The starting design is a 126-residue nanobody directed at the plasmid stabilization system protein ParE from an unclassified Parabacteroides, and modelling leaves it uncertain how the two sit together. All structures and outcomes here are computed, so experiments could show something different.

The target sequence is MARRIVWTQNANLTLKDTLLYFRKRNGNNKYSRQLYDKFNEILLLVAQSPTIGGQTEIDNVRYIIPHPDYMIFYQYDTRKITVLTLWDCRQDPNRLKTKNS

The starting nanobody is QVQLVESGGGLVQAGGSLRLSCAVSGRDFFILAMGWFRQAPGKEREFVATIIWPIGRALYADSVKGRFTISRDTAKNMVFLQMNSLKIEDTALYYCAVGSSRSGGSLREEDYYDYWGQGTQVTVSS

Predicted structure:
Amino acid sequence: MARRIVWTQNANLTLKDTLLYFRKRNGNNKYSRQLYDKFNEILLLVAQSPTIGGQTEIDNVRYIIPHPDYMIFYQYDTRKITVLTLWDCRQDPNRLKTKNS
Amino acid sequence: QVQLVESGGGLVQAGGSLRLSCAVSGRDFFILAMGWFRQAPGKEREFVATIIWPIGRALYADSVKGRFTISRDTAKNMVFLQMNSLKIEDTALYYCAVGSSRSGGSLREEDYYDYWGQGTQVTVSS
């Protein structure tokens, strides 16, 4: 039985803001739909195998990079995946690189 | 409901060191970044350092790289700023700030941060 996917209120608001930004910038929903589908597809994989995400220094918190510009932080237990936040990594060019040089 | 309490400010001679602490309390707030800004008299508040809370990666302003070190204690929800080789121009009111992913912009910009402390004064004398 796959874990259910739950989004916190904060994560939902961040997702909404992200998708609305691209809708307004692009004048249509095409990219926003593609981005959402990519996030959802990877979260379904996480629900089956939560340890595929990278470790953090916070107990039971992991991350995935569903797109080069985004990180998703989540928690998990035996019953669910809880999406804690979606983070846009583009604001700091050094953030997309986990290794120097 | 989120509260930040800074400590560790004071008067120090140039070339000296000082360690600032900040504790965050409050329910059910996911910390993405927690860091420090400073404001000297008559100047705009500026970024000093921040730490990406879940992974421990630090970002620094160019003016403090190599002299200041940010660190955290995730069990106590505390962030620290070790300030070495202090200069007169480091004199400022130092603010602790915490942000989640809801803010737009860069982690280097104050608009990213949702909650702020009252500030702790650091004065560097010659």

Residues are numbered sequentially along each chain, without an antibody numbering scheme. Each design is made from, and compared with, the best one so far, called the parent.

For P54F, the predicted change in binding is a decrease. The mutation replaces a rigid CDR2 proline with a large aromatic residue. Neither version has a reliable placement on the target, so contacts cannot explain the loss.

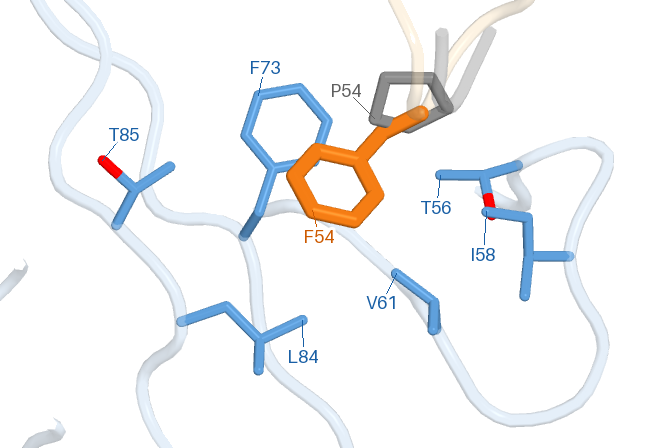
P54F near target Thr56, Ile58 and Phe73, with the old side chain gray, the new one orange and target residues blue. Dashes in these pictures mark polar contacts in a single prediction; a bond that most other predictions lack is treated as absent in the text.

After S106Q, the binder is predicted to hold the target more loosely than the parent does. This CDR3 side chain grows longer while staying polar, but the binding mode remains unresolved and offers no reason.

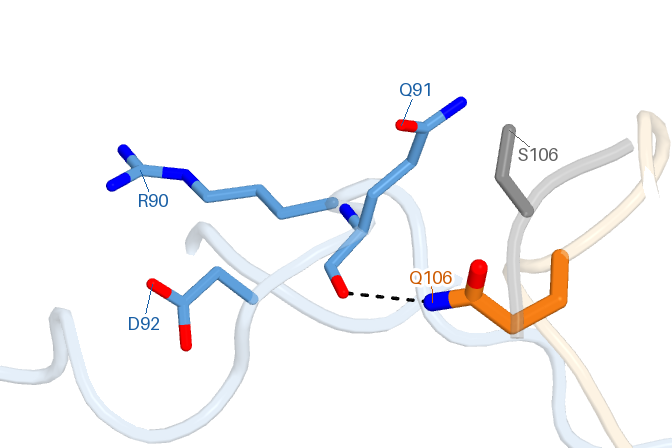
S106Q with target Arg90, Gln91 and Asp92.

At first look, S101I seems to hurt predicted binding. A branched hydrophobic residue replaces a small polar one in CDR3, again without a trustworthy pose. The starting design remains the parent.

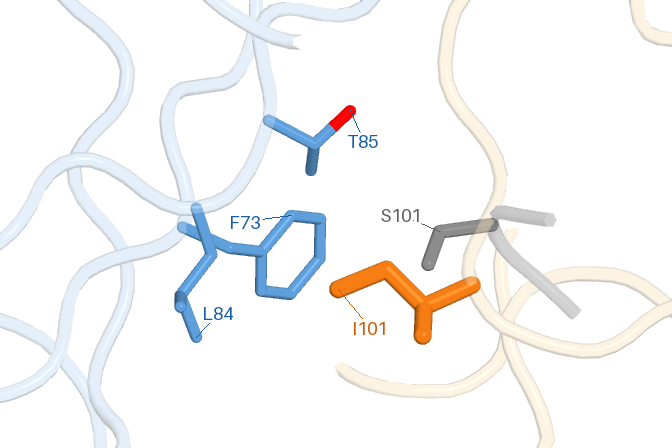
S101I with target Phe73, Leu84 and Thr85, the old binder laid onto the new pose.

With R57L, the modelled association deteriorates. CDR2 gives up a positive charge and its side-chain hydrogen-bond donors, although the placement is too uncertain to say what they might have met.

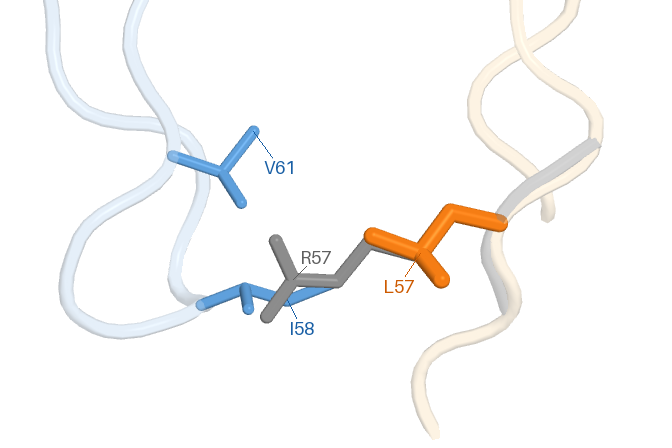
R57L with target Ile58 and Val61, the old binder laid onto the new pose.

The computed verdict on G104P is improved binding, and this design becomes the parent. The nanobody now takes up a definable position, with Pro104 of CDR3 just grazing target Asp17 and Gln91. So little contact suggests an indirect effect. Glycine allows many backbone conformations and proline few, so the mutation may steady the loop in a useful shape.

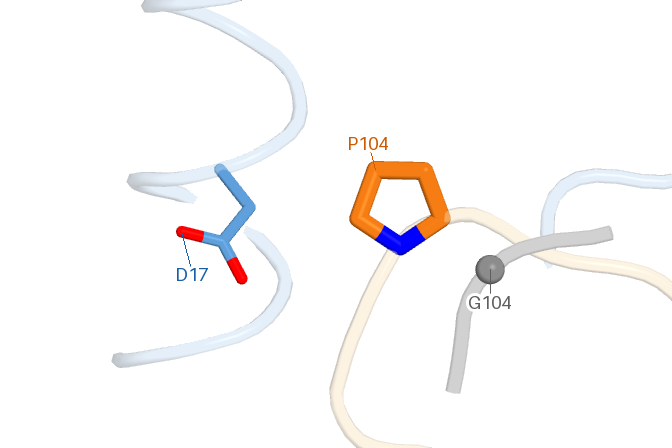
G104P beside target Asp17.

Predicted binding goes down with S100L. In the parent, the backbone of CDR3 Ser100 hydrogen-bonds to target Asn10, whereas with leucine the pose becomes uncertain again. Leucine has the same backbone groups, so its bulk may be what disturbs the arrangement.

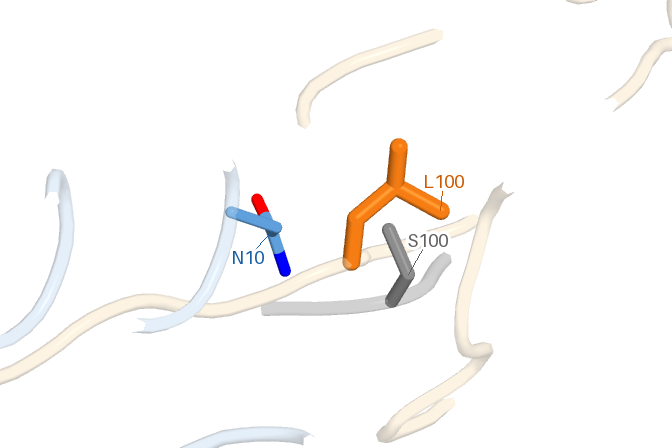
S100L beside target Asn10.

After S101G, the binder is expected to grip far more tightly, and the mutation is carried forward. Ser101 only brushes target Asn10, Thr14, Thr85 and Leu86, and glycine is similarly light against the last three and Trp87. The important differences lie elsewhere, because the pose shifts. Binder Arg102 now rests against target Leu13 and hydrogen-bonds to Thr14, while binder Ile55 gains target Thr56. Contacts of binder Pro54 with target Ile58, and of binder Ile55 with target Tyr63, are lost.

Since isoleucine fared worse at this position, a reasonable inference is that CDR3 needs room or backbone freedom here to seat its neighbours against the target helix.

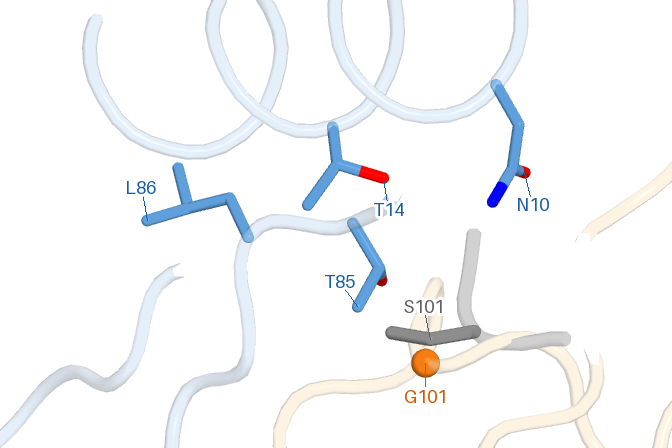
S101G among target Asn10, Thr14, Thr85 and Leu86.

R57S appears to hurt predicted binding. Binder Arg57 lies along target Arg95 and Lys97 and hydrogen-bonds to their backbone and that of Asn94. Serine keeps the bonds to Arg95 and Lys97 but loses the one to Asn94, along with the packing. The long arginine probably contributes reach and surface that serine cannot match, and the parent keeps it.

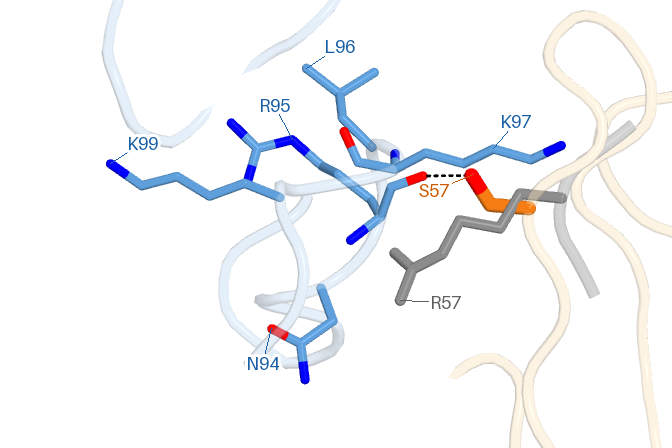
R57S beside the target stretch from Asn94 to Lys99.

With P104G+G105R+D111E, all in CDR3, the computed association weakens. The restored Gly104 makes a backbone hydrogen bond to target Asp88, Arg105 only skims Asp88 and Gln91, and position 111 has no lasting contact as either acid. Meanwhile binder Arg102 loses its packing with target Leu13 and its bond to Thr14, and binder Ile55 leaves target Thr56. This fits the idea that proline organizes the loop, but the combination cannot isolate it.

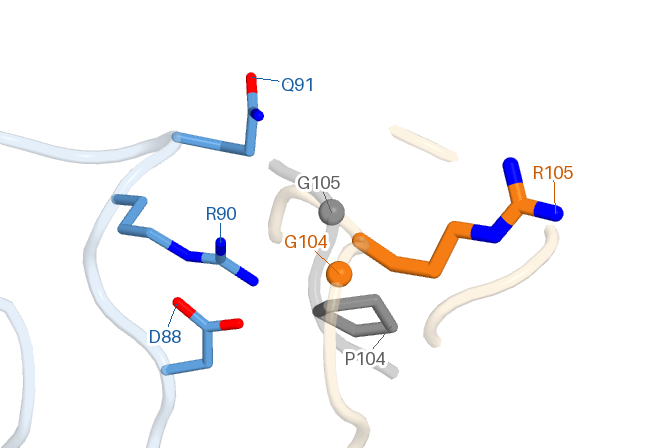
P104G and G105R near target Asp88, Arg90 and Gln91.

For R57S+A58Y+Y112F, the prediction is improved binding, and all three mutations enter the parent. Ser57 keeps only a bond to the backbone of target Arg95. Next door in CDR2, Ala58 hardly reaches target Lys99, but Tyr58 lies against Lys99 and Asn100, hydrogen-bonds to Asn100 and pairs backbone to backbone with Thr98. In CDR3, removing the hydroxyl of Tyr112 turns a glancing contact with target Trp87 into real aromatic packing.

Elsewhere, binder Ile55 gains target Phe73, binder Phe30 loses target Val61, and binder Arg102 loses its packing with target Asn10 and its bond to Thr14. R57S was unfavorable alone, so its companions presumably offset its cost or change its context.

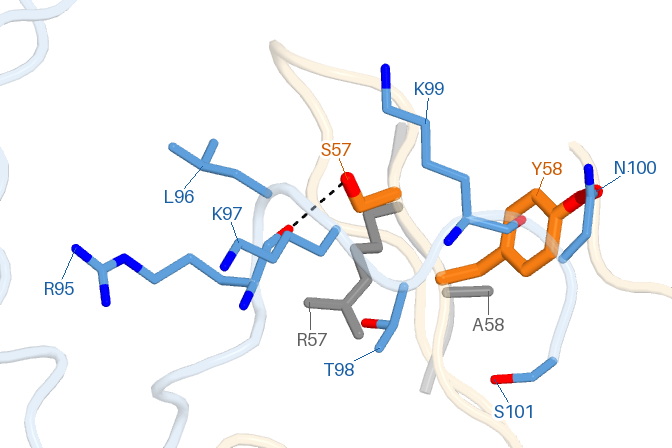
R57S and A58Y along the target stretch from Arg95 to Ser101.

The predicted change for F30M+P54R+R102G is a large decrease in binding. In the parent, CDR1 Phe30 covers target Phe73, Leu84 and Thr85. Binder Pro54 sits against target Thr56 and Phe73 and shares a backbone hydrogen bond with Glu57. Binder Arg102 lies along target Leu13 and Thr14 and forms a salt bridge with Asp17.

The variant binds in a different orientation, with Met30 grazing target Thr51, Ile52 and Gly53, Arg54 against target Ile52, and Gly102 faintly meeting target Gln55 and Tyr63. Several anchors disappear together, so none can take the blame alone.

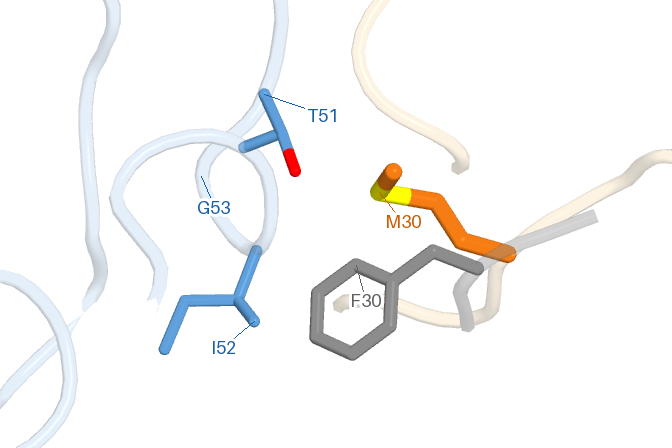
F30M near target Thr51, Ile52 and Gly53, the old binder laid onto the new pose.

After L107F, the modelled hold is far looser than the parent's. CDR3 Leu107 nestles against target Trp87 and Asp92, and its backbone hydrogen-bonds to Asp92. Phenylalanine keeps the packing but loses that bond. CDR2 also suffers, as binder Ile52 and Ser57 let go of target Arg95 and binder Tyr58 leaves Lys99. New contacts from binder Ser100 and Arg102 to target Asn10 do not compensate. The larger ring may pry this side of the interface open, a reminder that hydrophobic residues must also fit in shape.

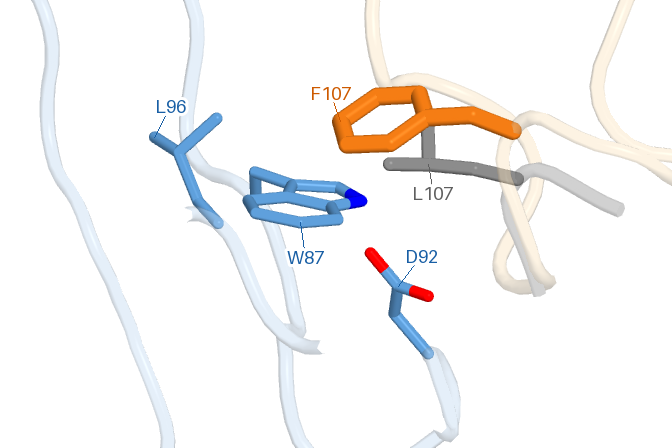
L107F among target Trp87, Asp92 and Leu96.

F30Y+R102H+L107G looks very harmful to predicted binding. The complex no longer has a dependable pose. Tyrosine brings a hydroxyl to the largely hydrophobic patch around target Phe73 and Leu84, histidine is shorter than the arginine that pairs with target Asp17 and usually uncharged, and glycine leaves no side chain for target Trp87. Any of these could contribute.

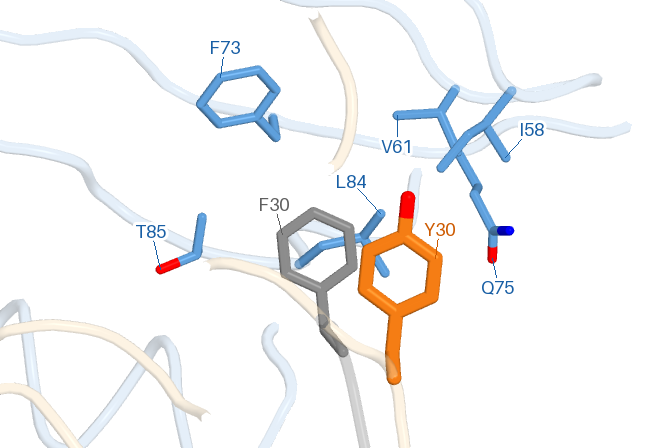
F30Y near target Phe73, Leu84 and Thr85.

With G105K+S106H+F112W, the predicted association deteriorates sharply. Binder Gly105 and Ser106 have only fleeting contact with target Gln91 and Asp92. Their replacements do more locally, Lys105 bonding through its backbone to Gln91 and His106 leaning against it. Trp112, however, has no stable contact where Phe112 met target Trp87. The pose shifts, and CDR2 loses the same contacts with target Arg95 and Lys99 as in L107F. Gains at the loop's edge apparently cannot pay for disturbing the main interface.

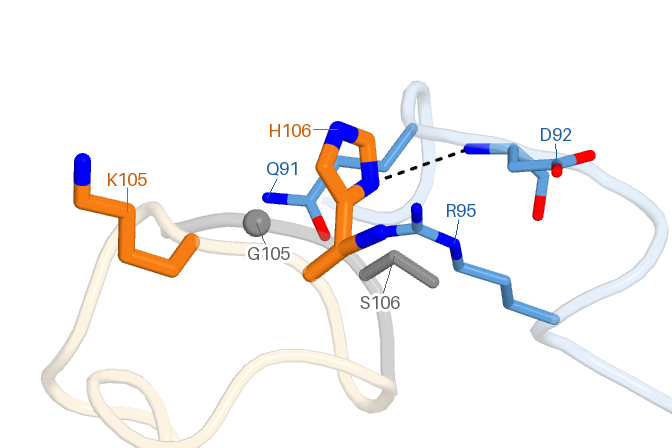
G105K and S106H near target Gln91, Asp92 and Arg95.

The modelled verdict on S100H is reduced binding. In this parent, the backbone of Ser100 hydrogen-bonds to target Thr85, and histidine preserves that bond, so the contacts do not explain the decline. Leucine also lost here, which suggests a preference for a small side chain.

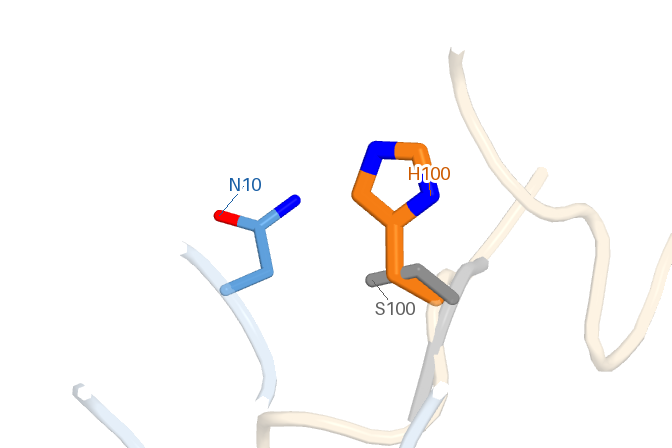
S100H beside target Asn10.

Predicted binding drops steeply with L32F+Y58A+G105R. CDR1 Leu32 fits against target Phe73 and Trp87 in the parent, binder Tyr58 follows the target loop from Thr98 to Asn100, and Gly105 makes little contact. The variant cannot be placed reliably. Crowding by Phe32 among the aromatic rings is one possibility, but the mutations are not separated. Every design that puts a long, positive residue at position 105 has lost, though always with other changes present.

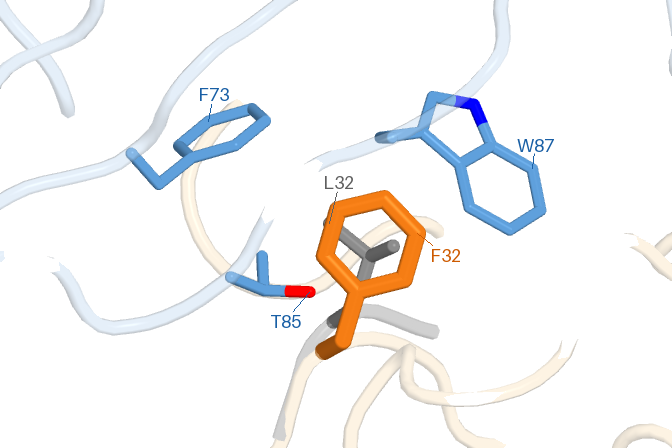
L32F among target Phe73, Thr85 and Trp87.

After R102Y, the binder is predicted to hold on far more loosely. Tyrosine still reaches target Leu13 and adds Asn10, but the contact with Thr14 and the salt bridge to Asp17 disappear, and the pose shifts. This single mutation gives the clearest evidence for Arg102. Arginine seems to suit the helix because its aliphatic stem can lie along the surface while its charged tip meets the aspartate.

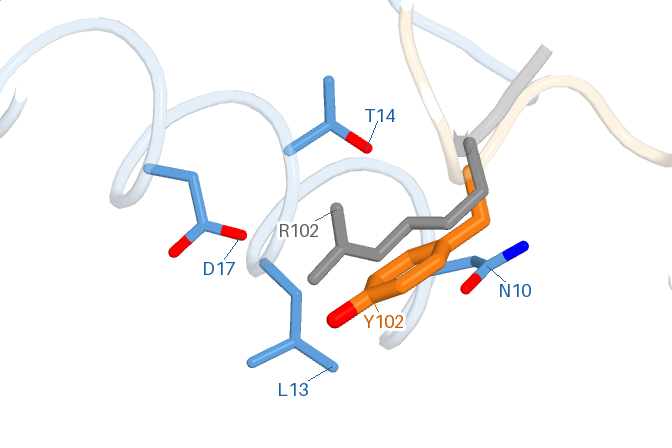
R102Y against target Asn10, Leu13, Thr14 and Asp17.

Y58D seems roughly neutral for predicted binding, and the parent stays. Aspartate keeps none of the tyrosine's steady contacts with target Thr98, Lys99 and Asn100. Binder Ile55 also loses target Phe73, while binder Arg102 regains target Asn10. The contacts do not explain why this costs so little, and they evidently overstate the importance of Tyr58. We therefore cannot credit it with the earlier gain from R57S+A58Y+Y112F.

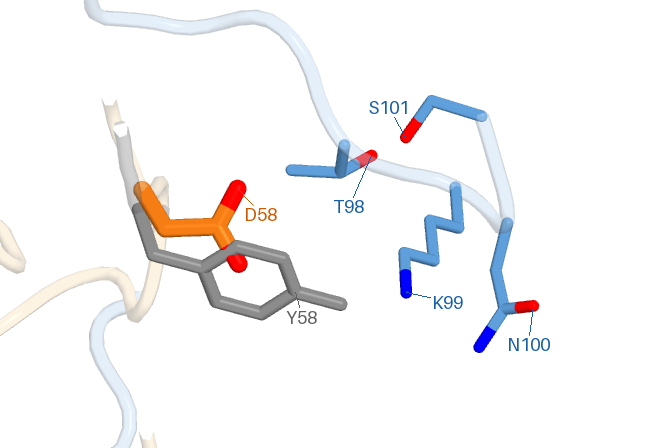
Y58D beside target Thr98, Lys99, Asn100 and Ser101.

With I55R, the computed association deteriorates severely. CDR2 Ile55 sits among target Thr56, Tyr63, Phe73 and Leu96, and with arginine no convincing pose remains. A long, charged side chain is probably hard to accommodate in this mostly hydrophobic pocket, where it would have to shed water.

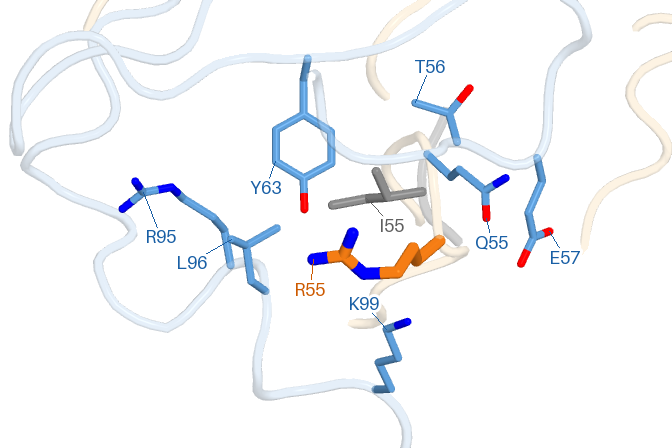
I55R near target Thr56, Tyr63 and Leu96, the variant laid onto the earlier design's pose.

The best design overall is R57S+A58Y+S101G+G104P+Y112F. It is predicted to bind far better than the start, with moderate confidence in the modelled interface.

Its sequence is QVQLVESGGGLVQAGGSLRLSCAVSGRDFFILAMGWFRQAPGKEREFVATIIWPIGSYLYADSVKGRFTISRDTAKNMVFLQMNSLKIEDTALYYCAVGSGRSPGSLREEDFYDYWGQGTQVTVSS

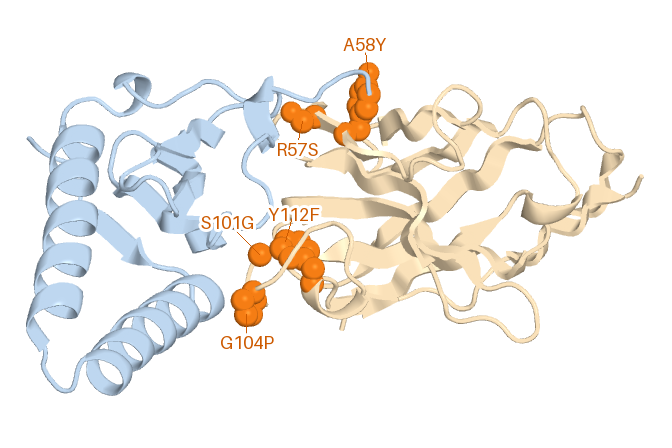
The final complex, with the target pale blue, the binder pale orange and side chains that differ from the start as orange spheres.

The predictions favor a binder that covers the target's strands around Tyr63, Phe73, Leu84 and Trp87 with well-fitted hydrophobic side chains. Binder Phe30, Leu32, Pro54, Ile55, Leu107 and Phe112 do this, with the most direct evidence for isoleucine at 55 and leucine at 107. On the neighbouring helix, they favor arginine at binder position 102, spanning target Leu13 and Thr14 to pair with Asp17. Around it, CDR3 does best with a small serine at 100, glycine at 101 and proline at 104, which probably serve mainly to shape the loop.

At the edges, binder Ile52 and Ser57 meet target Arg95, framework Arg72 forms a salt bridge with target Glu57, and framework Tyr60 and Lys65 rest against target Ser101, although only position 57 among these has been varied. Position 58 tolerates either tyrosine or aspartate. The predictions argue against putting charge in the pocket that holds Ile55, adding bulk at binder positions 100, 101 or 107, and giving up the salt bridge to target Asp17.